Sequence edits to a minibinder against a Bacteriovoracaceae transposase family protein

Target sequence: MDRPAPLIAKGPNEIWSWDITYMKGPIRGQFYYLYLFMDIFSRKIVRHEVFELESMELSAEIVDKICKMEKIKKGQIILHSDNGGPMKGATMLATLQELGVMPSFSKAVS

Starting binder sequence: MLVFIQKNGKGTFSDDDYIVEIDENDVLYIYKRDDKDNPIAKYDLKKIPGAMVLTSDKGVMVQLPNGDVIIALDDILQ

Modelled complex:
């Protein structure tokens, strides 16, 4: 059985994983989105952000901000997601292309 | 349990070495997994105005008004 090659980081700032976690706030009926970016090699949280909404534009803004703060060079980073929804949006893909960030997904949607 | 603690802009990450609990009085405790008699940190959230506590079935995030952050989540798919 042939498998795709696994993503293997050999040092920090090579592969980041990210996801959005749905959280309850202090007021009943209020919900928040926790954005977590993790470096797979070091297992450190690179960035966390909390917002009251989820959108393709916001996700792209967060990624752009993180890459600038971490001084990521073009071609340096693969950004991995188990759920491709926000990452497959046109705004996000354009942002990743401009930053030189390679997208990666656990599961193909076809 | 993944535990992330950020203090003064520096994060400390743990995979399965720490336990984070919030009791009925909104006191957050951090323990080493093998030493629950001696918490390594304690935060009385009612005495910290502006503390934000977010919860889910996977765990908790607390953001303190000074910018310190505690995130403790089970079963993170990454």
């Amino acid at each position: 059985m042939d498998r795709p090659a696994p993503l293997i980081a050999k040092g920090p700032n090579e592969i980041w994983s990210w996801d959005i976690t749905y959280m309850k706030g202090p007021i009943r009926g209020q919900f928040y989105y926790l954005y977590l970016f993790m470096d797979i090699f070091s297992r450190k949280i690179v960035r966390h952000e909390v917002f009251e909404l989820e959108s393709m534009e916001l996700s792209a803004e967060i990624v752009d901000k993180i890459c600038k703060m971490e001084k990521i060079k073009k071609g340096q980073i693969i950004l991995h997601s188990d759920n491709g929804g926000p990452m497959k949006g046109a705004t996000m893909l354009a942002t990743l292309q401009e930053l030189g960030v390679m997208p990666s997904f656990s599961k193909a949607v076809s | 349990m993944l535990v992330f603690i950020q203090k003064n802009g520096k994060g400390t990450f743990s995979d399965d070495d720490y336990i984070v609990e919030i009791d009925e009085n909104d006191v957050l405790y951090i323990y080493k997994r093998d030493d629950k008699d001696n918490p390594i940190a304690k935060y009385d959230l009612k005495k910290i105005p502006g503390a934000m506590v977010l919860t889910s079935d996977k765990g908790v995030m607390v953001q303190l008004p000074n910018g310190d952050v505690i995130i403790a989540l089970d079963d993170i798919l990454q």

The target was a transposase family protein from a Bacteriovoracaceae bacterium. The site lay mostly on its strands, taking in S17 to K24, Y32, L34, L36, M38, H48 to V50 and H80, along with loop residues G25, P26, R43, I45 and D82. All structures and effects described here came from computational prediction, and none was confirmed by experiment.

In the 78-residue starting binder, L54, S56 and M61 of strands 6 and 7 and the loop after strand 6 covered a patch formed by target M23, Y32, L34 and V50. Binder T55 made a backbone hydrogen bond with target K24. Binder V69 and I71 rested on target H48, F4 on I45, and F13 on R43 and K44. Each round edited the running best, initially this design.

In round 1, F4→Y left predicted affinity essentially unchanged. Either ring at this strand 1 position lay against target I45, so the added hydroxyl seemed to offer little beside an aliphatic side chain. F4 was retained.

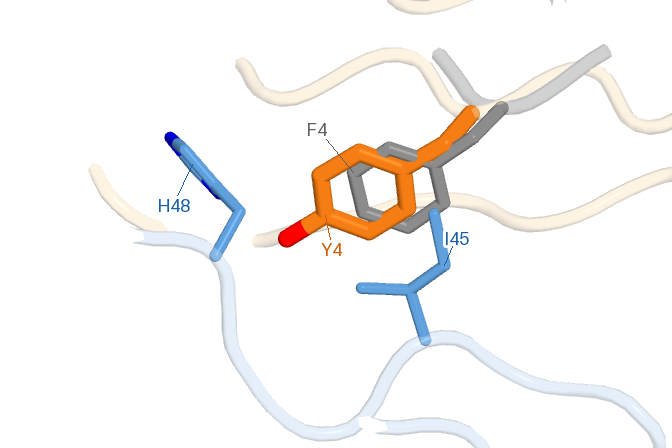
Binder F4→Y near target I45 and H48, with the old side chain in gray, the new one in orange and target residues in blue. Each close-up shows one of several predicted models, with close polar atoms joined by dashes; only those that persist from model to model count as bonds in the text.

Round 2 tested L77→W, with no appreciable effect on predicted affinity. The leucine, in the binder's terminal loop, had only grazed target D19. Tryptophan spread across S17, W18, D19, L36 and M38 and hydrogen-bonded to S17. These added contacts did not translate into a gain, and the edit was dropped.

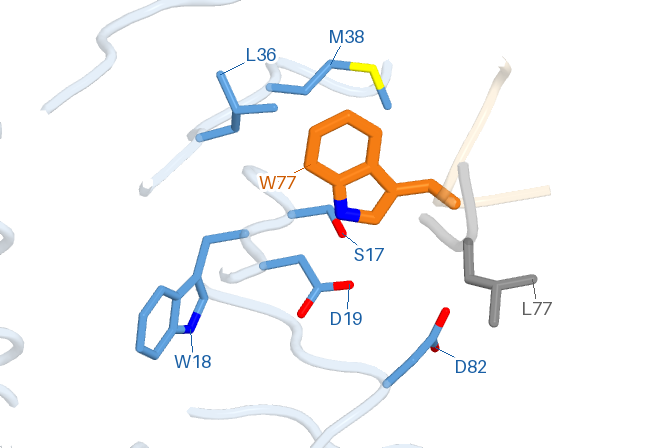
Binder L77→W with target S17, W18, D19, L36, M38 and D82.

Round 3 combined S56→V and L77→R, and predicted affinity was much lower. Loop residue S56 had touched target M23, and L77 had lain near D19, but the variant could not be placed reliably on the target. Either the branched valine or the new charge might have been responsible. Neither was kept.

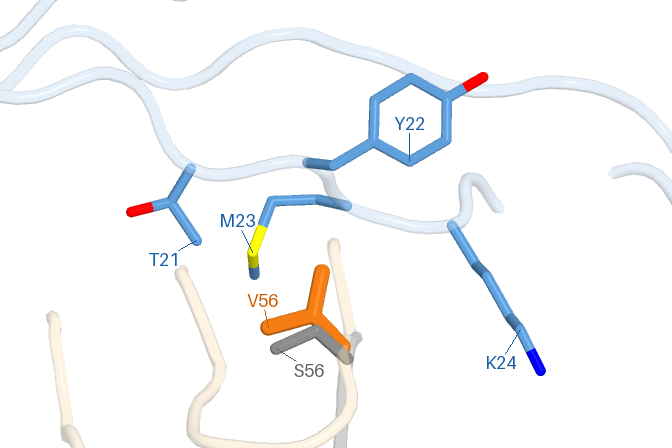
Binder S56→V, laid onto the earlier design's pose, with target T21, Y22, M23 and K24.

In round 4, L54→R with Q78→M was expected to reduce affinity sharply, and both were discarded. No dependable binding mode emerged. Binder L54 had sat among target M23, Y32 and V50, whereas the terminal Q78 had only brushed D82. A charge in that hydrophobic patch was the likelier cause, although the pairing prevented a firm assignment.

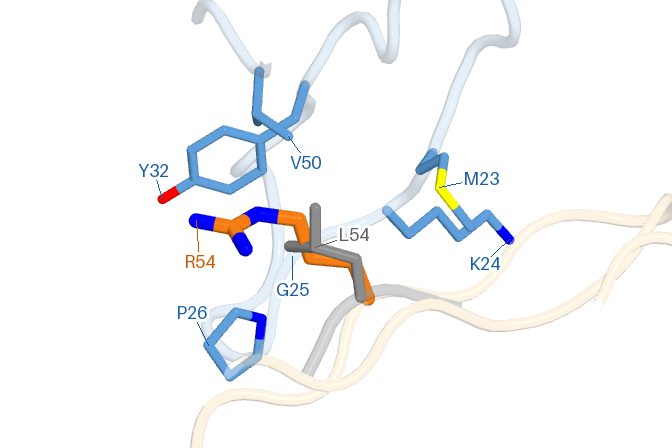
Binder L54→R with target M23, Y32, V50 and neighboring residues.

The round 5 edit, L2→F, made little difference to predicted affinity. This strand 1 residue exchanged glancing contacts with target M38 and R43 for packing against I45, which binder F4 already covered. L2 stayed.

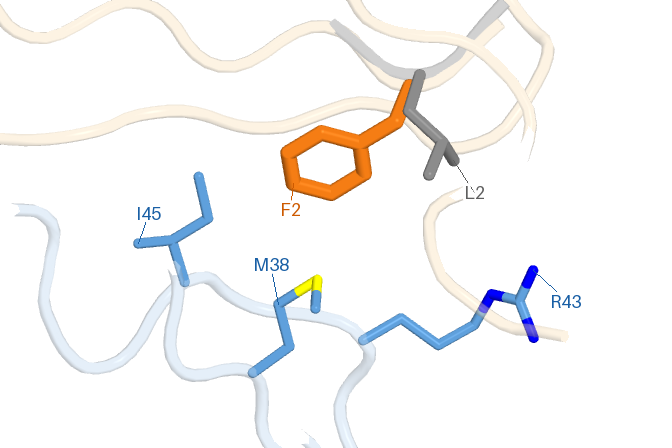
Binder L2→F with target M38, R43 and I45.

Round 6 made L54→V alone, and predicted affinity fell steeply, with no credible pose remaining. Valine is hydrophobic but shorter than leucine and branches closer to the backbone, so it probably could not reach across target M23, Y32 and V50. The running best kept L54.

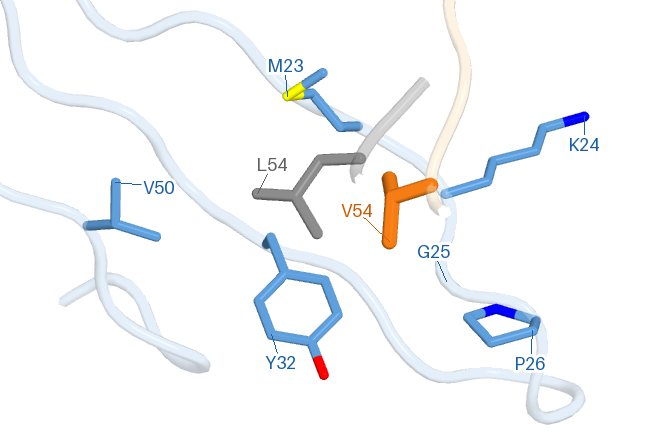
Binder L54→V with target M23, Y32, V50 and neighboring residues.

For D15→Y with L54→A in round 7, predicted affinity was far lower, and the pair was rejected. The binder's position on the target became uncertain. Loop residue D15 had made only marginal contact with target R43, while alanine removed most of the side chain that met M23, Y32 and V50. The valine result pointed to position 54, without excluding an effect of the tyrosine.

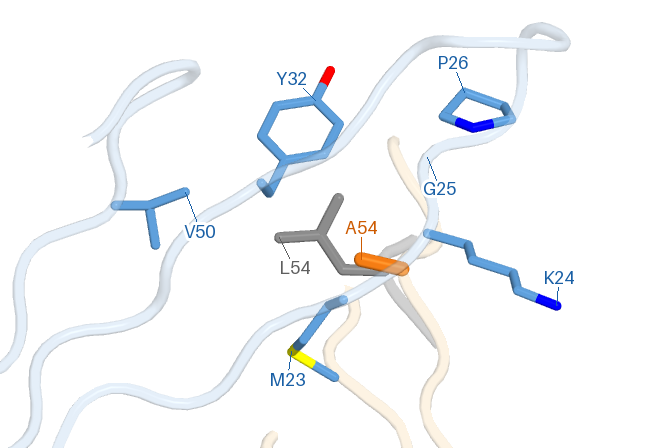
Binder L54→A with target M23, Y32, V50 and neighboring residues.

In round 8, M61→Y was expected to enhance affinity, and it entered the running best. The methionine on strand 7 had contacted target L34 and V50. Tyrosine kept both and also reached M23, suggesting that a broad ring filled this hydrophobic surface better than a flexible chain. Elsewhere, binder I76 settled against target D19, and L77 against W18.

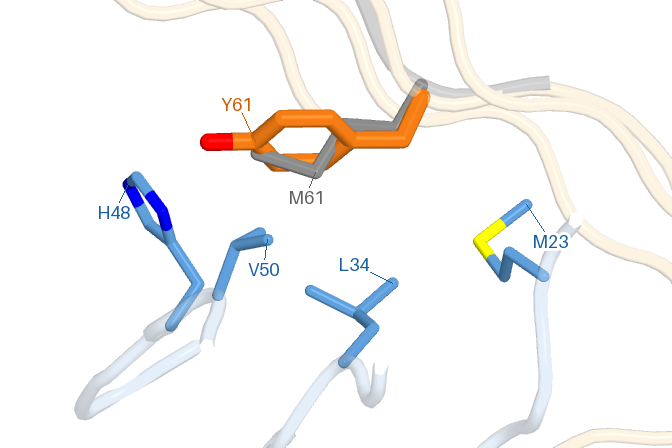
Binder M61→Y with target M23, L34, H48 and V50.

Round 9 introduced L54→F, for which predicted affinity was lower. Phenylalanine preserved the contacts with target M23, Y32 and V50 and added G25 and P26. Binder Y61 gained packing and a hydrogen bond with target H48, and I76 reached L36, but F4 lost a contact it had by then with H48. These mostly added contacts did not readily explain the decline. L54 remained.

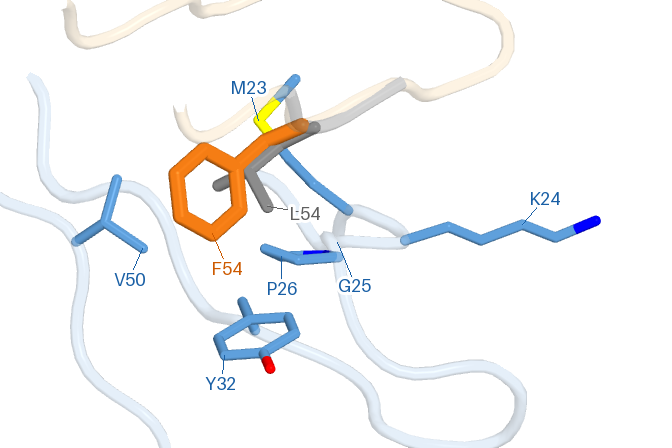
Binder L54→F with target M23, G25, P26, Y32 and V50.

With I71→R in round 10, predicted affinity dropped greatly, and no trustworthy complex formed. The isoleucine on strand 8 had leaned on target H48, near the nonpolar L36, M38 and I45. Burying a charge there was probably costly, and the edit was set aside.

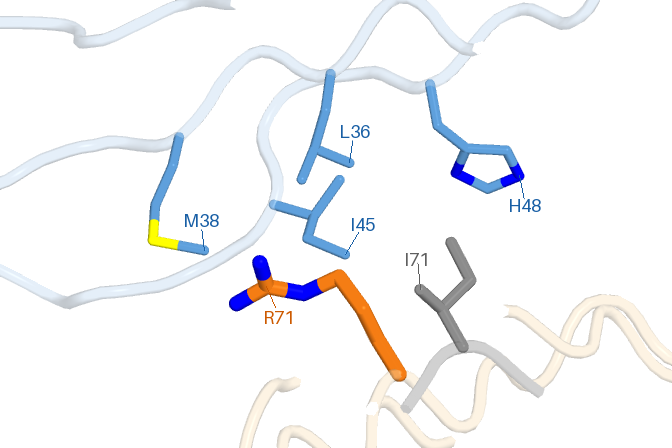
Binder I71→R with target L36, M38, I45 and H48.

Round 11 paired F13→I with I71→F, and predicted affinity was higher. Both were carried forward. Position 13, on strand 2, had no consistent target contact immediately before or after the edit. Position 71 shifted from target H48 to L36 and I45, nonpolar partners well suited to a phenyl ring, and binder Y61 gained a hydrogen bond to H48. The contacts pointed toward F71, but neither edit was tested alone.

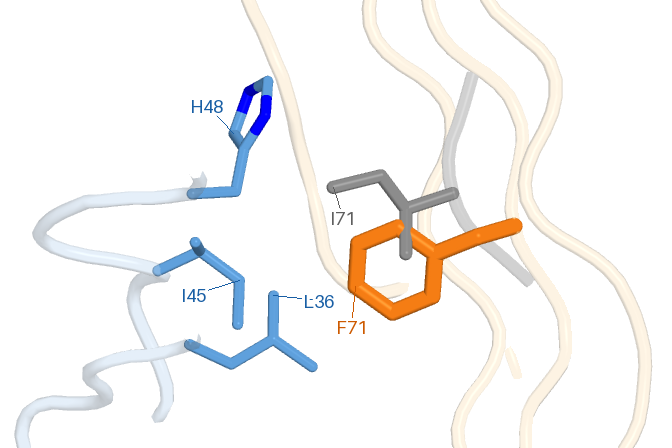
Binder I71→F with target L36, I45 and H48.

In round 12, F71→Y with L77→E was expected to reduce affinity severely, and neither was adopted. The variant had no well-defined placement. Binder F71 had lain on target L36 and I45, and L77 by now covered S17, W18, D19, L36 and M38. A buried hydroxyl, a carboxylate close to the acidic D19, or both could have disrupted the fit.

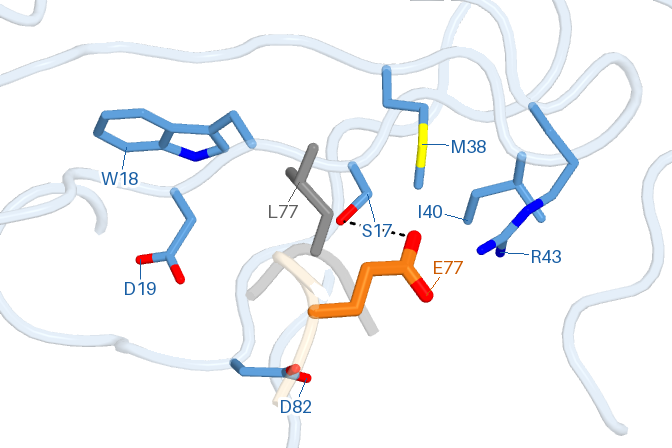
Binder L77→E with target S17, W18, D19, M38 and nearby residues.

The round 13 edits, D15→G and V69→T, together left predicted affinity about level and were not kept. Position 15 had no stable target contact in either form. On strand 8, threonine rested on target H48 as the similarly shaped valine had, suggesting room for some polarity beside the histidine.

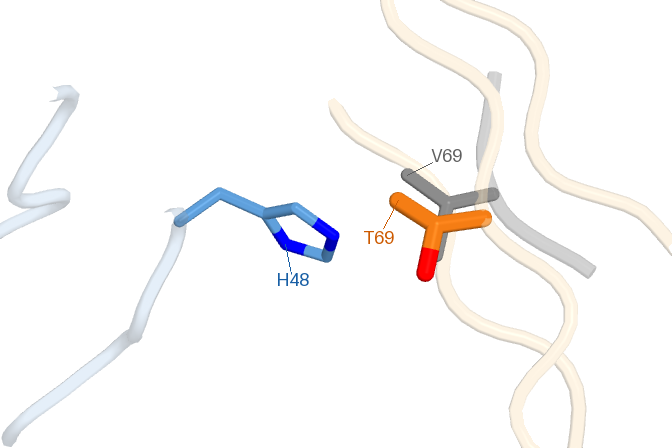
Binder V69→T with target H48.

Round 14 returned to L54→F, and predicted affinity was higher, so it joined the running best. As in round 9, the ring extended from target M23, Y32 and V50 to G25 and P26. Binder M52 now also met P26, and Y61 packed against H48. The two tests differed only in the presence of I13 and F71, which implied that the larger ring's value depended on how the rest of the binder was seated.

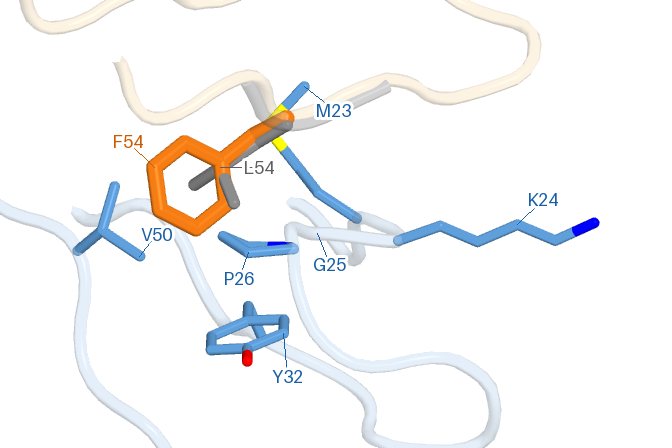
Binder L54→F with target M23, G25, P26, Y32 and V50.

In round 15, Y61→F lowered predicted affinity. The ring still covered target M23, L34, H48 and V50, but its hydrogen bond to H48 was gone, as was one from binder Q6 to the same histidine. A new backbone hydrogen bond from binder L77 to target D19 evidently did not compensate. The hydroxyl thus appeared useful in this background, and Y61 was retained.

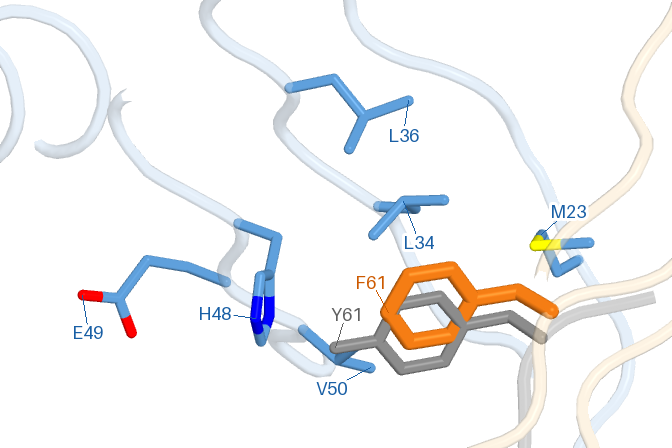
Binder Y61→F with target M23, L34, H48, V50 and nearby residues.

Round 16 tested T55→S, which was neutral for predicted affinity. Both residues made the same backbone-to-backbone hydrogen bond from strand 6 to target K24, an interaction that did not need threonine's methyl group. T55 stayed.

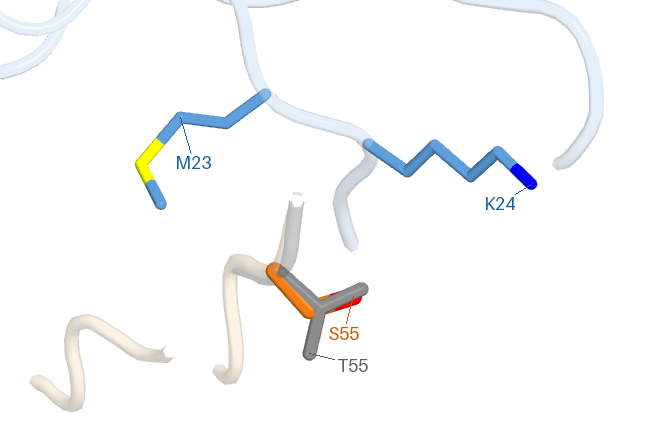
Binder T55→S with target M23 and K24.

The best design overall was that of round 14, carrying F13→I, L54→F, M61→Y and I71→F. Its interface was modelled with confidence, and its predicted affinity was far higher than that of the starting binder.

Final binder sequence: MLVFIQKNGKGTISDDDYIVEIDENDVLYIYKRDDKDNPIAKYDLKKIPGAMVFTSDKGVYVQLPNGDVIFALDDILQ

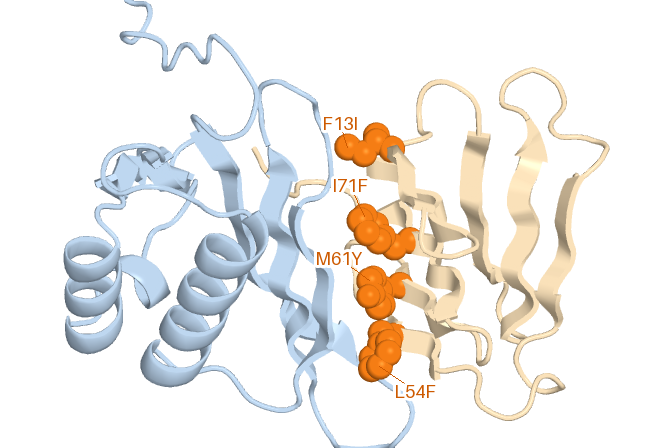
The final complex, with the target in pale blue, the binder in pale orange and side chains that differ from the start as orange spheres.

Overall, the predictions favored hydrophobic coverage of the target's strands, centered on binder positions 54, 61 and 71. Position 54 needed a large nonpolar side chain over target M23, Y32 and V50: leucine served, and phenylalanine, reaching G25 and P26, was preferred only once I13 and F71 were present. Position 61 favored tyrosine, with its ring on M23, L34 and V50 and its hydroxyl available to H48. Position 71 suited a nonpolar residue, finally phenylalanine against L36. Supporting contacts came from the backbone of binder residue 55 with target K24, Q6 with H48, F4 and I13 with I45, and the terminal I76, L77 and Q78 around W18, D19, L36, M38 and H80.

The clearest things to avoid were a shortened side chain at position 54, arginine at 71 and loss of the hydroxyl at 61. Charged residues at 54 or 77 also accompanied large predicted losses, though only in paired edits. Larger or more polar aromatic side chains at positions 2, 4 and 77 brought no predicted benefit, even where they added contacts.